# Interface mutations in a nanobody designed against a DUF192 domain-containing protein

The target was a DUF192 domain-containing protein from unclassified Nitrospirota.

Target sequence: MRSEAPKIYNVTLLCDTPDLRTKGLQGFRQLEQDEAALFVFERTGPVSFWMGSVTFPIDIIFIGPDSKVGRVYPFCKPASLDVYPSIGSVKWVIETAAGSGISVGDSVKFSSELGARSAE

Starting nanobody sequence: QVQLQESGGGLVQAGGSLRLSCAASGSISSFLLTGWYRQAPGKQRELLASITRSGRTDYADSVKDRFTISRDNAKNTVYLQINSLKPEDTAVYYCNSASGSRSEIPEQYWGQGTQVTVSS

A model of the two together, with the target as the first chain:
């Protein structure tokens, strides 16, 4: 248990296939403060994200197989060529509305309310 | 295989306007993001404006209200209208188009550049 209150998100977009990961938030107009897109990778490894098809600012949060946040990019600029590489191996990526306050080292718990569909 | 060609640069008096064109050899509807950049001698290349496939635009603070990006899919061309030009706008102007999965490094294509020179 951390000193900070847990942050709970409803997964409004689950990207657990190659086609879904390719599109991500393409076509979305916004995310509410309690909403997230969840990317699930079948195999762990480094990944890079970019914002070319996303039209509103977001936080991009990289989560390792240990369920800990390994990298956070806050306030990612929409409609941008900026590339956001992970540090180390990633199992999940969460995208939220900008300004989430999520920090490296935070633990992440997946449930039916969070939309977790891990193959393991 | 995809090539970008800028045109429309030249010498212009301060306060004047130019319309820059970025023509693609293939369909620009396949690109998720196209941007206009400039680079003055001795300076780093800077992003000026971008436009997504859906038509959403974004501008650097330094040029918003003076520059307008637009696209014409039938002509496979992205335009940058540059108004109220100042001597500090003198630079080589480049276009870049990018495509690819949200979770991969995008493929990028750059034009050769077009010179804009603003005299006082």
């Amino acid at each position: 248990m951390r000193s900070e209150a847990p942050k709970i998100y409803n997964v409004t977009l689950l990207c657990d296939t190659p086609d879904l990961r390719t599109k991500g938030l393409q076509g979305f107009r916004q995310l509410e403060q309690d909403e997230a897109a969840l990317f699930v990778f079948e195999r762990t490894g480094p990944v890079s994200f970019w914002m070319g098809s996303v039209t509103f600012p977001i936080d991009i949060i990289f989560i390792g197989p240990d369920s800990k946040v390994g990298r956070v990019y806050p306030f990612c600029k929409p409609a941008s060529l900026d590339v956001y590489p992970s540090i180390g191996s990633v199992k999940w990526v969460i995208e939220t509305a900008a300004g989430s306050g999520i920090s490296v080292g935070d633990s992440v718990k997946f449930s039916s309310e969070l939309g977790a569909r891990s193959a393991e | 295989q995809v090539q970008l060609q800028e045109s429309g640069g030249g010498l212009v008096q301060a306060g004047g306007s130019l319309r820059l064109s970025c023509a693609a050899s293939g369909s620009i509807s396949s690109f998720l993001l196209t941007g206009w950049y400039r680079q003055a001698p001795g300076k780093q290349r800077e992003l000026l404006a971008s436009i997504t496939r859906s038509g959403r635009t974004d501008y650097a603070d330094s040029v918003k209200d003076r520059f307008t990006i637009s696209r014409d899919n039938a002509k496979n061309t992205v335009y940058l209208q540059i108004n109220s030009l100042k001597p500090e706008d003198t630079a080589v102007y480049y276009c870049n188009s990018a495509s690819g999965s949200r979770s991969e490094i995008p493929e990028q294509y750059w034009g050769q550049g077009t010179q804009v020179t603003v005299s006082s």

All structures, and all gains, losses and neutral effects, were computed rather than measured.

## 1. L33I/R102K

The L33I/R102K variant was strongly disfavored by the calculation. In the starting nanobody, Leu33 of CDR1 lay against target Trp50, Gly52 and the Ala79–Leu81 loop, while Arg102 of CDR3 formed a salt bridge with target Glu95 and hydrogen bonds to the target backbone at Thr22 and Trp50. Although both mutations were conservative, the variant could not be placed reliably, and neither could be blamed alone.

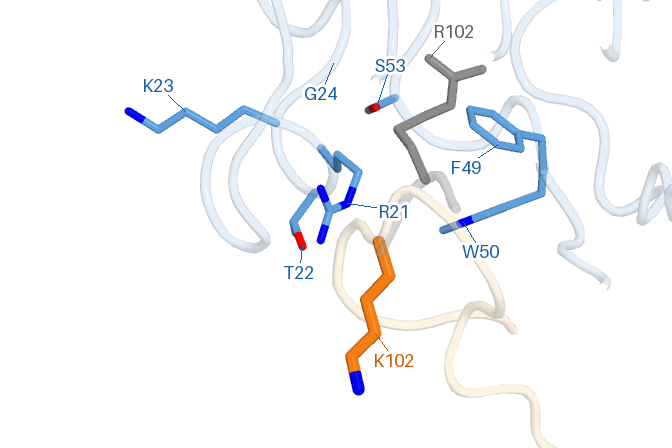
R102K with target residues including Thr22 and Trp50, showing the old side chain in gray, the new in orange and the target in blue. Only one of the repeated predictions is pictured each time, with dashes for its possible hydrogen bonds; the text counts only contacts that most of the models share.

## 2. I105P

I105P was predicted to be beneficial, and this variant became the parent sequence. Ile105 in CDR3 had only grazed target Ser48 and Val83, whereas proline rested against Ser48. Proline restricts the backbone and may have steadied the loop, outweighing the loss of the binder's Leu33 contact with target Trp50 and its Ser50 hydrogen bond to target Ala79.

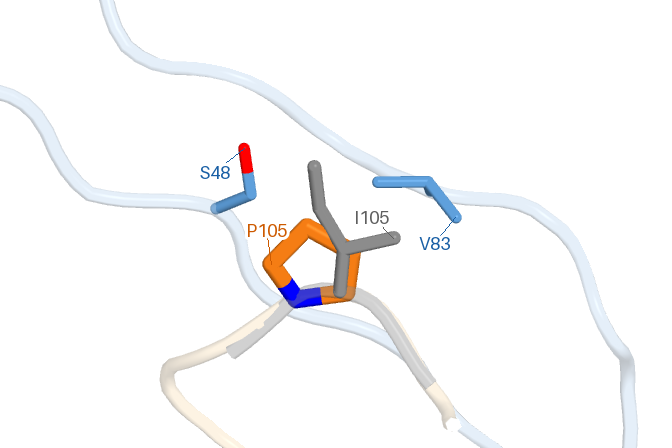
I105P beside target Ser48 and Val83.

## 3. R102Y

The R102Y variant was expected to be a far weaker binder than the parent sequence. Tyrosine lacks the positive charge that paired binder Arg102 with target Glu95. That loss may have contributed, but no dependable model of the complex was obtained.

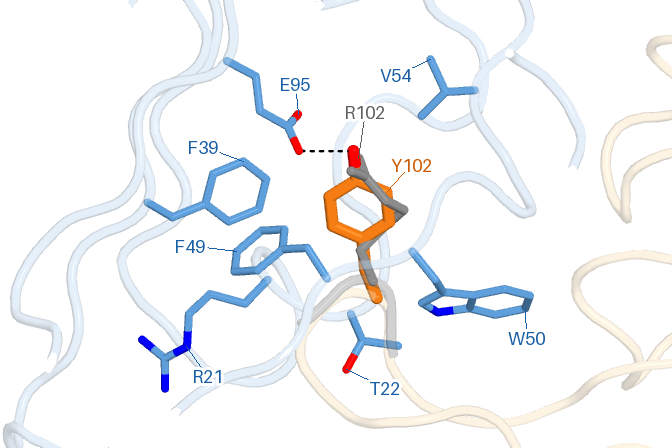
R102Y among target residues including Phe39, Trp50 and Glu95.

## 4. S54G/G100F

Together, S54G/G100F were predicted to be highly deleterious. Ser54 in CDR2 had merely brushed target Thr55, as Gly100 in CDR3 had target Thr22 and Trp50. Phenylalanine may have crowded the loop, but the variant's placement was uncertain, and these marginal contacts did not explain the result.

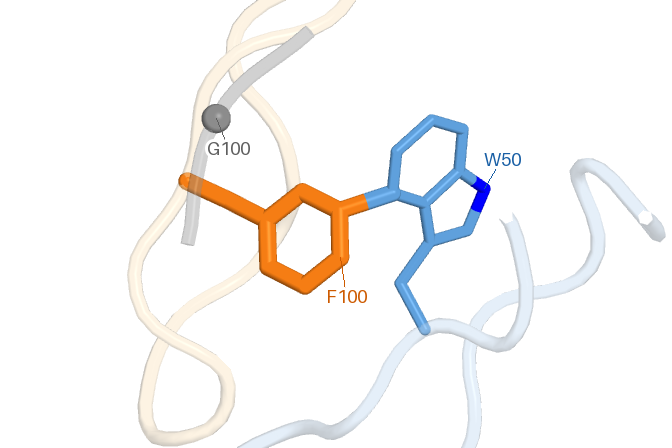
G100F next to target Trp50.

## 5. L33M/S101G

The calculation heavily disfavored L33M/S101G. Binder Leu33 had fitted against target Gly52 and Ala79–Leu81, while binder Ser101 touched target Thr22 and made a backbone hydrogen bond to target Trp50. Methionine adds side-chain flexibility and glycine adds backbone flexibility, so either could have loosened the fit, although no reliable complex emerged to show this.

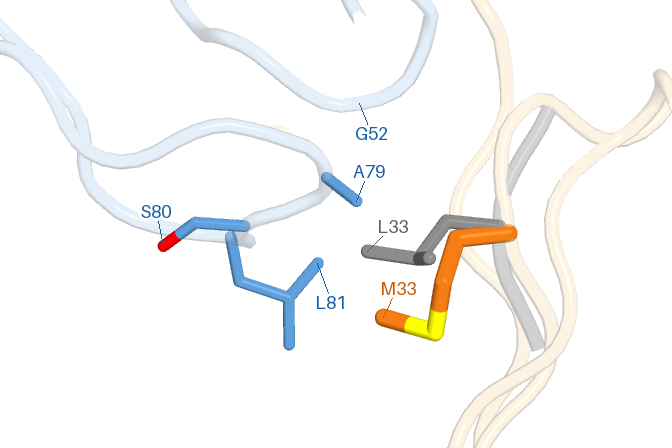
L33M, overlaid on the earlier design's pose, with target Gly52, Ala79, Ser80 and Leu81.

## 6. R102V

With R102V, the nanobody was predicted to bind much more weakly. Short, uncharged valine could replace neither arginine's salt bridge to target Glu95 nor, presumably, its reach across target Thr22 and Val54. The binding orientation again remained unresolved.

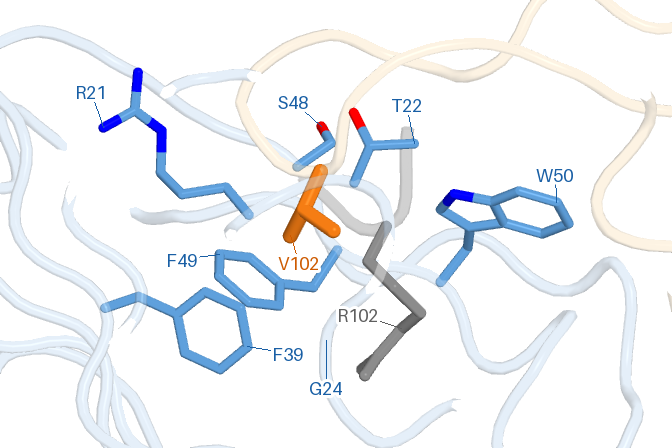
R102V with target residues including Thr22, Phe49 and Trp50.

## 7. D58W

D58W was predicted to be deleterious. Asp58 in CDR2 had scarcely reached target Ala79, whereas tryptophan leaned against it. Binder Thr52 also gained contact with target Ser53, and binder Arg102 with target Gln26 and Met51. These additions left the decline unexplained and showed that more contact need not mean a better prediction.

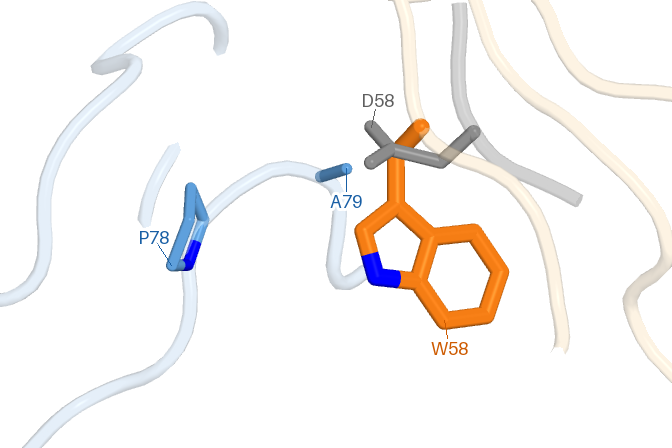
D58W near target Pro78 and Ala79.

## 8. R56F

The R56F variant was predicted to bind more tightly, and the mutation joined I105P in the parent sequence. Arg56 in CDR2 had contacted target Thr55 and Pro78 and hydrogen-bonded to the Thr55 backbone. Phenylalanine gave up that bond but extended the packing to target Ala79, suggesting that an aromatic ring suited this largely nonpolar patch. Binder Ser50 also regained its hydrogen bond to the Ala79 backbone, and binder Asp58 formed a salt bridge with target Lys77.

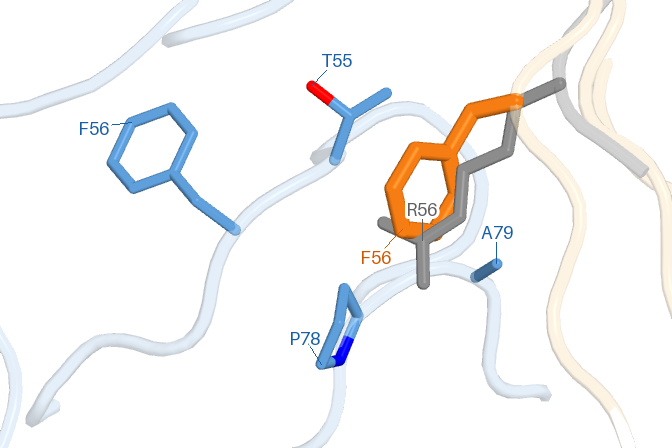
Binder mutation R56F with the target's Thr55, Phe56, Pro78 and Ala79.

## 9. D58R/S103N

D58R/S103N was favored by the calculation, and both mutations were carried forward. Binder Arg58 replaced the salt bridge to target Lys77 with a close approach of like charges, but it lay along target Pro78 and hydrogen-bonded to the backbone of Pro78 and Ala79, which may have offset the repulsion. In CDR3, Asn103 kept serine's contacts with target Phe41 and Phe49. Framework Tyr37 now met target Leu81, and binder Ser101 gained a hydrogen bond to target Thr22. The benefit could not be assigned to either mutation alone.

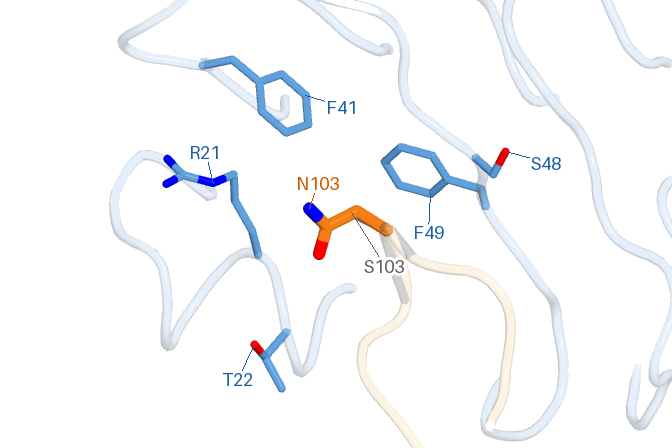
S103N among target residues including Phe41 and Phe49.

## 10. G100A/S101G

The G100A/S101G variant was expected to be a weaker binder than the new parent sequence. Binder Ala100 made fuller contact with target Trp50, but Gly101 lost serine's packing against target Thr22 and the hydrogen bonds to Thr22 and Trp50. Binder Ala98 also parted from Trp50, and binder Arg58 lost its bond to target Ala79. These losses plausibly outweighed the added methyl contact.

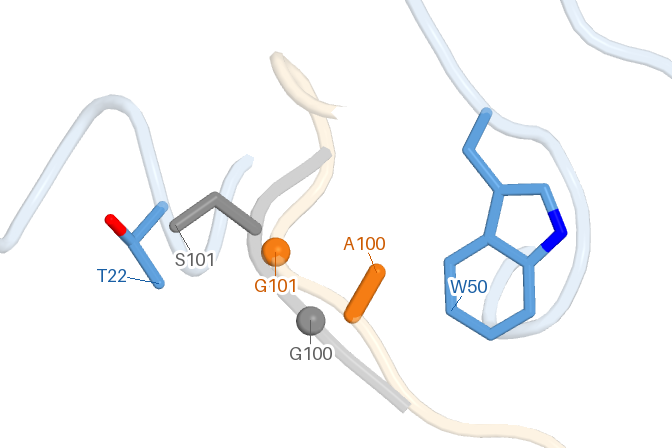
G100A/S101G beside target Thr22 and Trp50.

## 11. S99I

S99I was predicted to be roughly neutral and was not retained. Serine and isoleucine at this CDR3 position both only skimmed target Trp50, so the larger hydrophobic side chain apparently added little to the interface.

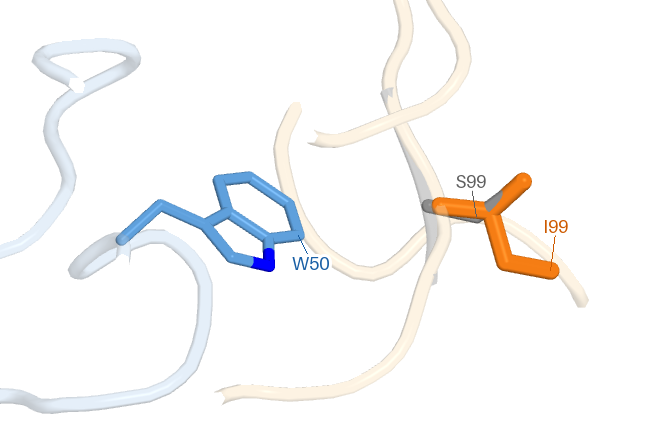
S99I near target Trp50.

## 12. R102K

On its own, R102K was disfavored by the calculation. Lysine preserved the salt bridge to target Glu95 and the hydrogen bonds to target Thr22 and Trp50, while exchanging contact with target Val54 for Phe39. Positive charge alone therefore seemed insufficient, and arginine's flat guanidinium group may have fitted the site better.

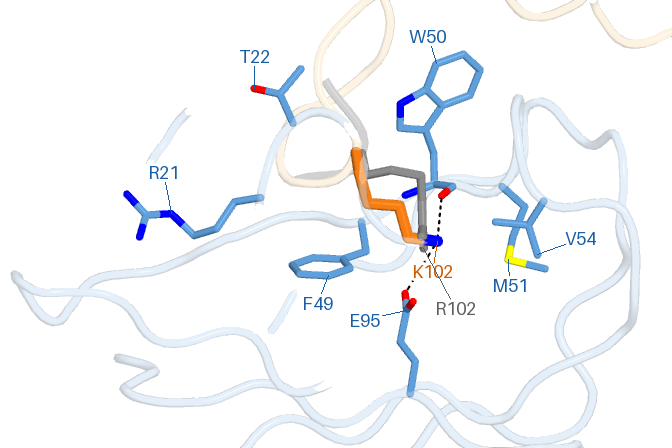
R102K with target residues including Trp50, Val54 and Glu95.

## 13. N103Y/P105V

Predicted binding was essentially unchanged by N103Y/P105V, and the parent sequence was kept. Binder Tyr103 retained target Phe41 and Phe49, reached target Arg21 and formed a backbone hydrogen bond with target Ser48, while binder Arg102 gained target Lys23. Binder Val105, however, had only glancing contact with target Ser48 and Val83. A gain and a loss may have cancelled, though neither mutation was examined separately.

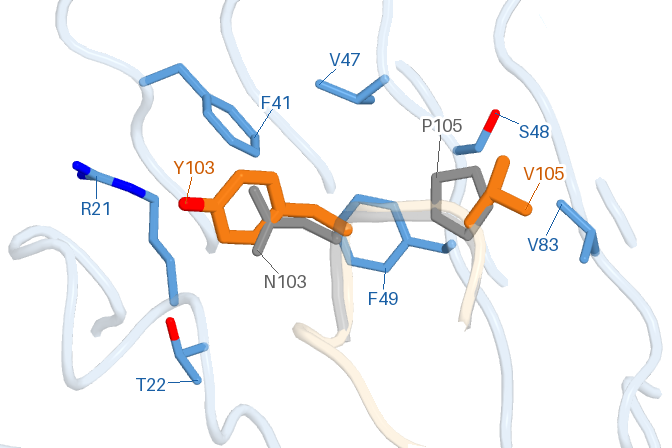
N103Y/P105V with target residues including Arg21, Phe41, Ser48 and Val83.

## 14. L32T/L33F

The CDR1 variant L32T/L33F was predicted to bind far more weakly. Binder Thr32 kept target Trp50 and Ser53 and added Gly52, and binder Phe33 met the same residues as leucine had, but framework Tyr37 lost target Leu81. So small a contact change did not explain so large an effect. Reduced hydrophobicity at position 32 or excess bulk at 33 may have contributed.

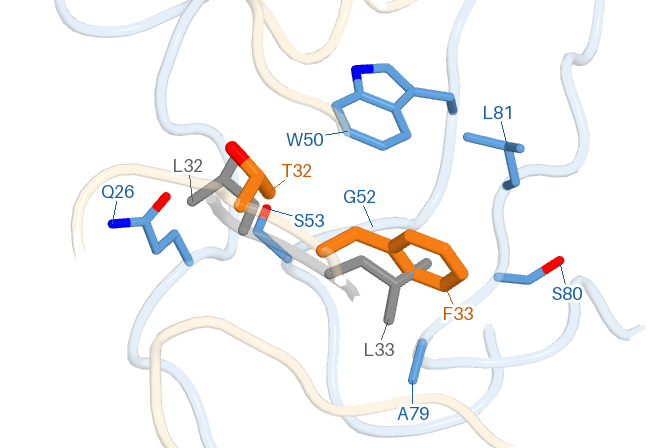
L32T/L33F with target residues including Trp50, Gly52, Ser53 and Leu81.

## 15. P105G

A deleterious effect was predicted for P105G. Glycine gave up proline's close contact with target Ser48, and binder Tyr37 lost target Leu81. A new backbone hydrogen bond from binder Gly100 to target Trp50 and contact between binder Pro106 and Leu81 apparently did not compensate. The result was consistent with proline helping to hold CDR3 in shape.

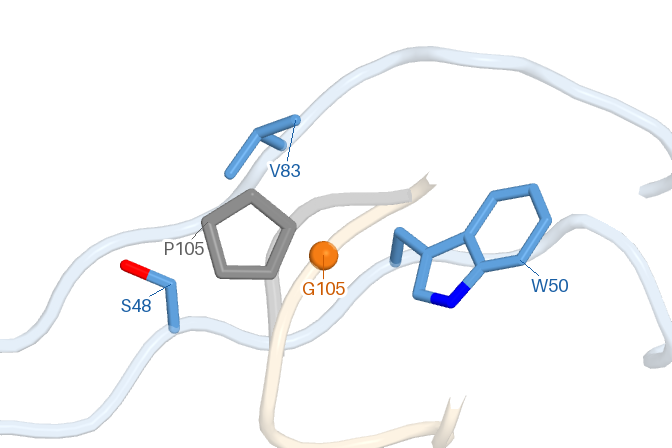
P105G near target Ser48, Trp50 and Val83.

## 16. R102Y

Introduced into the updated parent sequence, R102Y was expected to give a weaker binder. This time a complex could be modelled, in which tyrosine kept the backbone bonds to target Thr22 and Trp50 and spread across target Lys23–Leu25 and Phe39. However, a hydrogen bond replaced the salt bridge to target Glu95, and binder Asn103 exchanged target Phe41 for Arg21. Broader packing seemingly could not substitute for arginine's charge and shape.

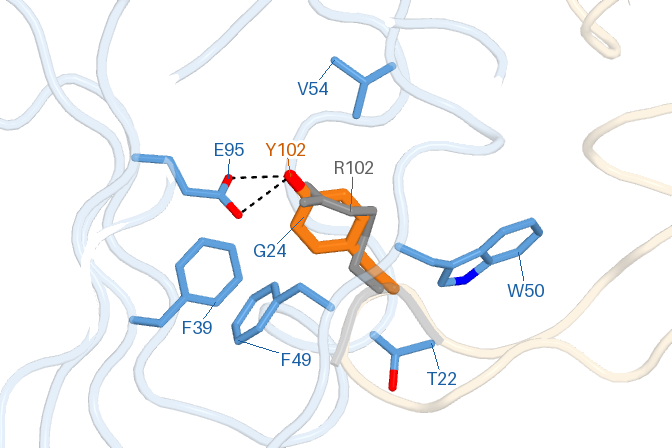
R102Y among target residues including Gly24, Phe39 and Glu95.

## The final design and the preferences of the target

The best design was variant 9, carrying R56F/D58R/S103N/I105P. It was strongly favored over the starting nanobody by the calculation, and its interface was modelled with confidence.

Final sequence: QVQLQESGGGLVQAGGSLRLSCAASGSISSFLLTGWYRQAPGKQRELLASITRSGFTRYADSVKDRFTISRDNAKNTVYLQINSLKPEDTAVYYCNSASGSRNEPPEQYWGQGTQVTVSS

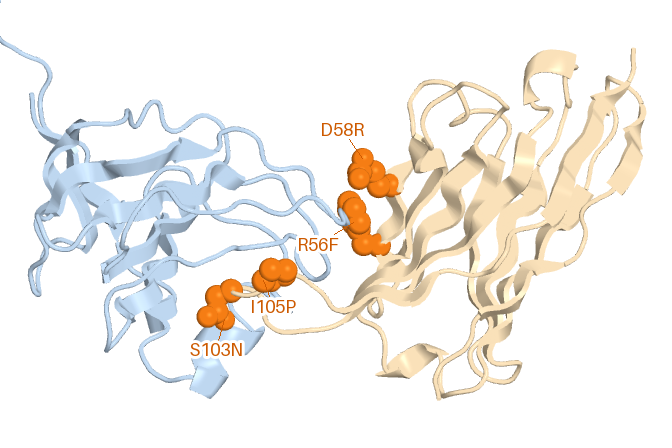
The final complex, with the target in pale blue, the binder in pale orange and the mutated side chains as orange spheres.

The predictions favored a CDR3 anchored by Arg102, which paired with target Glu95 and bonded to the target backbone at Thr22 and Trp50. Around it, they favored a small hydrogen-bonding serine at binder position 101 and a rigid proline at 105 against target Ser48. Binder position 103 met target Phe41 and Phe49 as serine, asparagine or tyrosine, and position 99 tolerated isoleucine.

Along the target's Pro78–Leu81 loop, the preferred binder presented aromatic Phe56, Leu33, and backbone-binding Ser50 and Arg58, although Arg58 was assessed only together with Asn103. Binder Leu32, Leu33, Ala98 and Pro106 supplied aliphatic surfaces around target Trp50.

The predictions argued against lysine, tyrosine or valine at binder position 102, tryptophan at 58 and glycine at 105. They also favored leaving binder Leu32, Leu33, Ser54, Gly100 and Ser101 intact, though that evidence came entirely from paired mutations.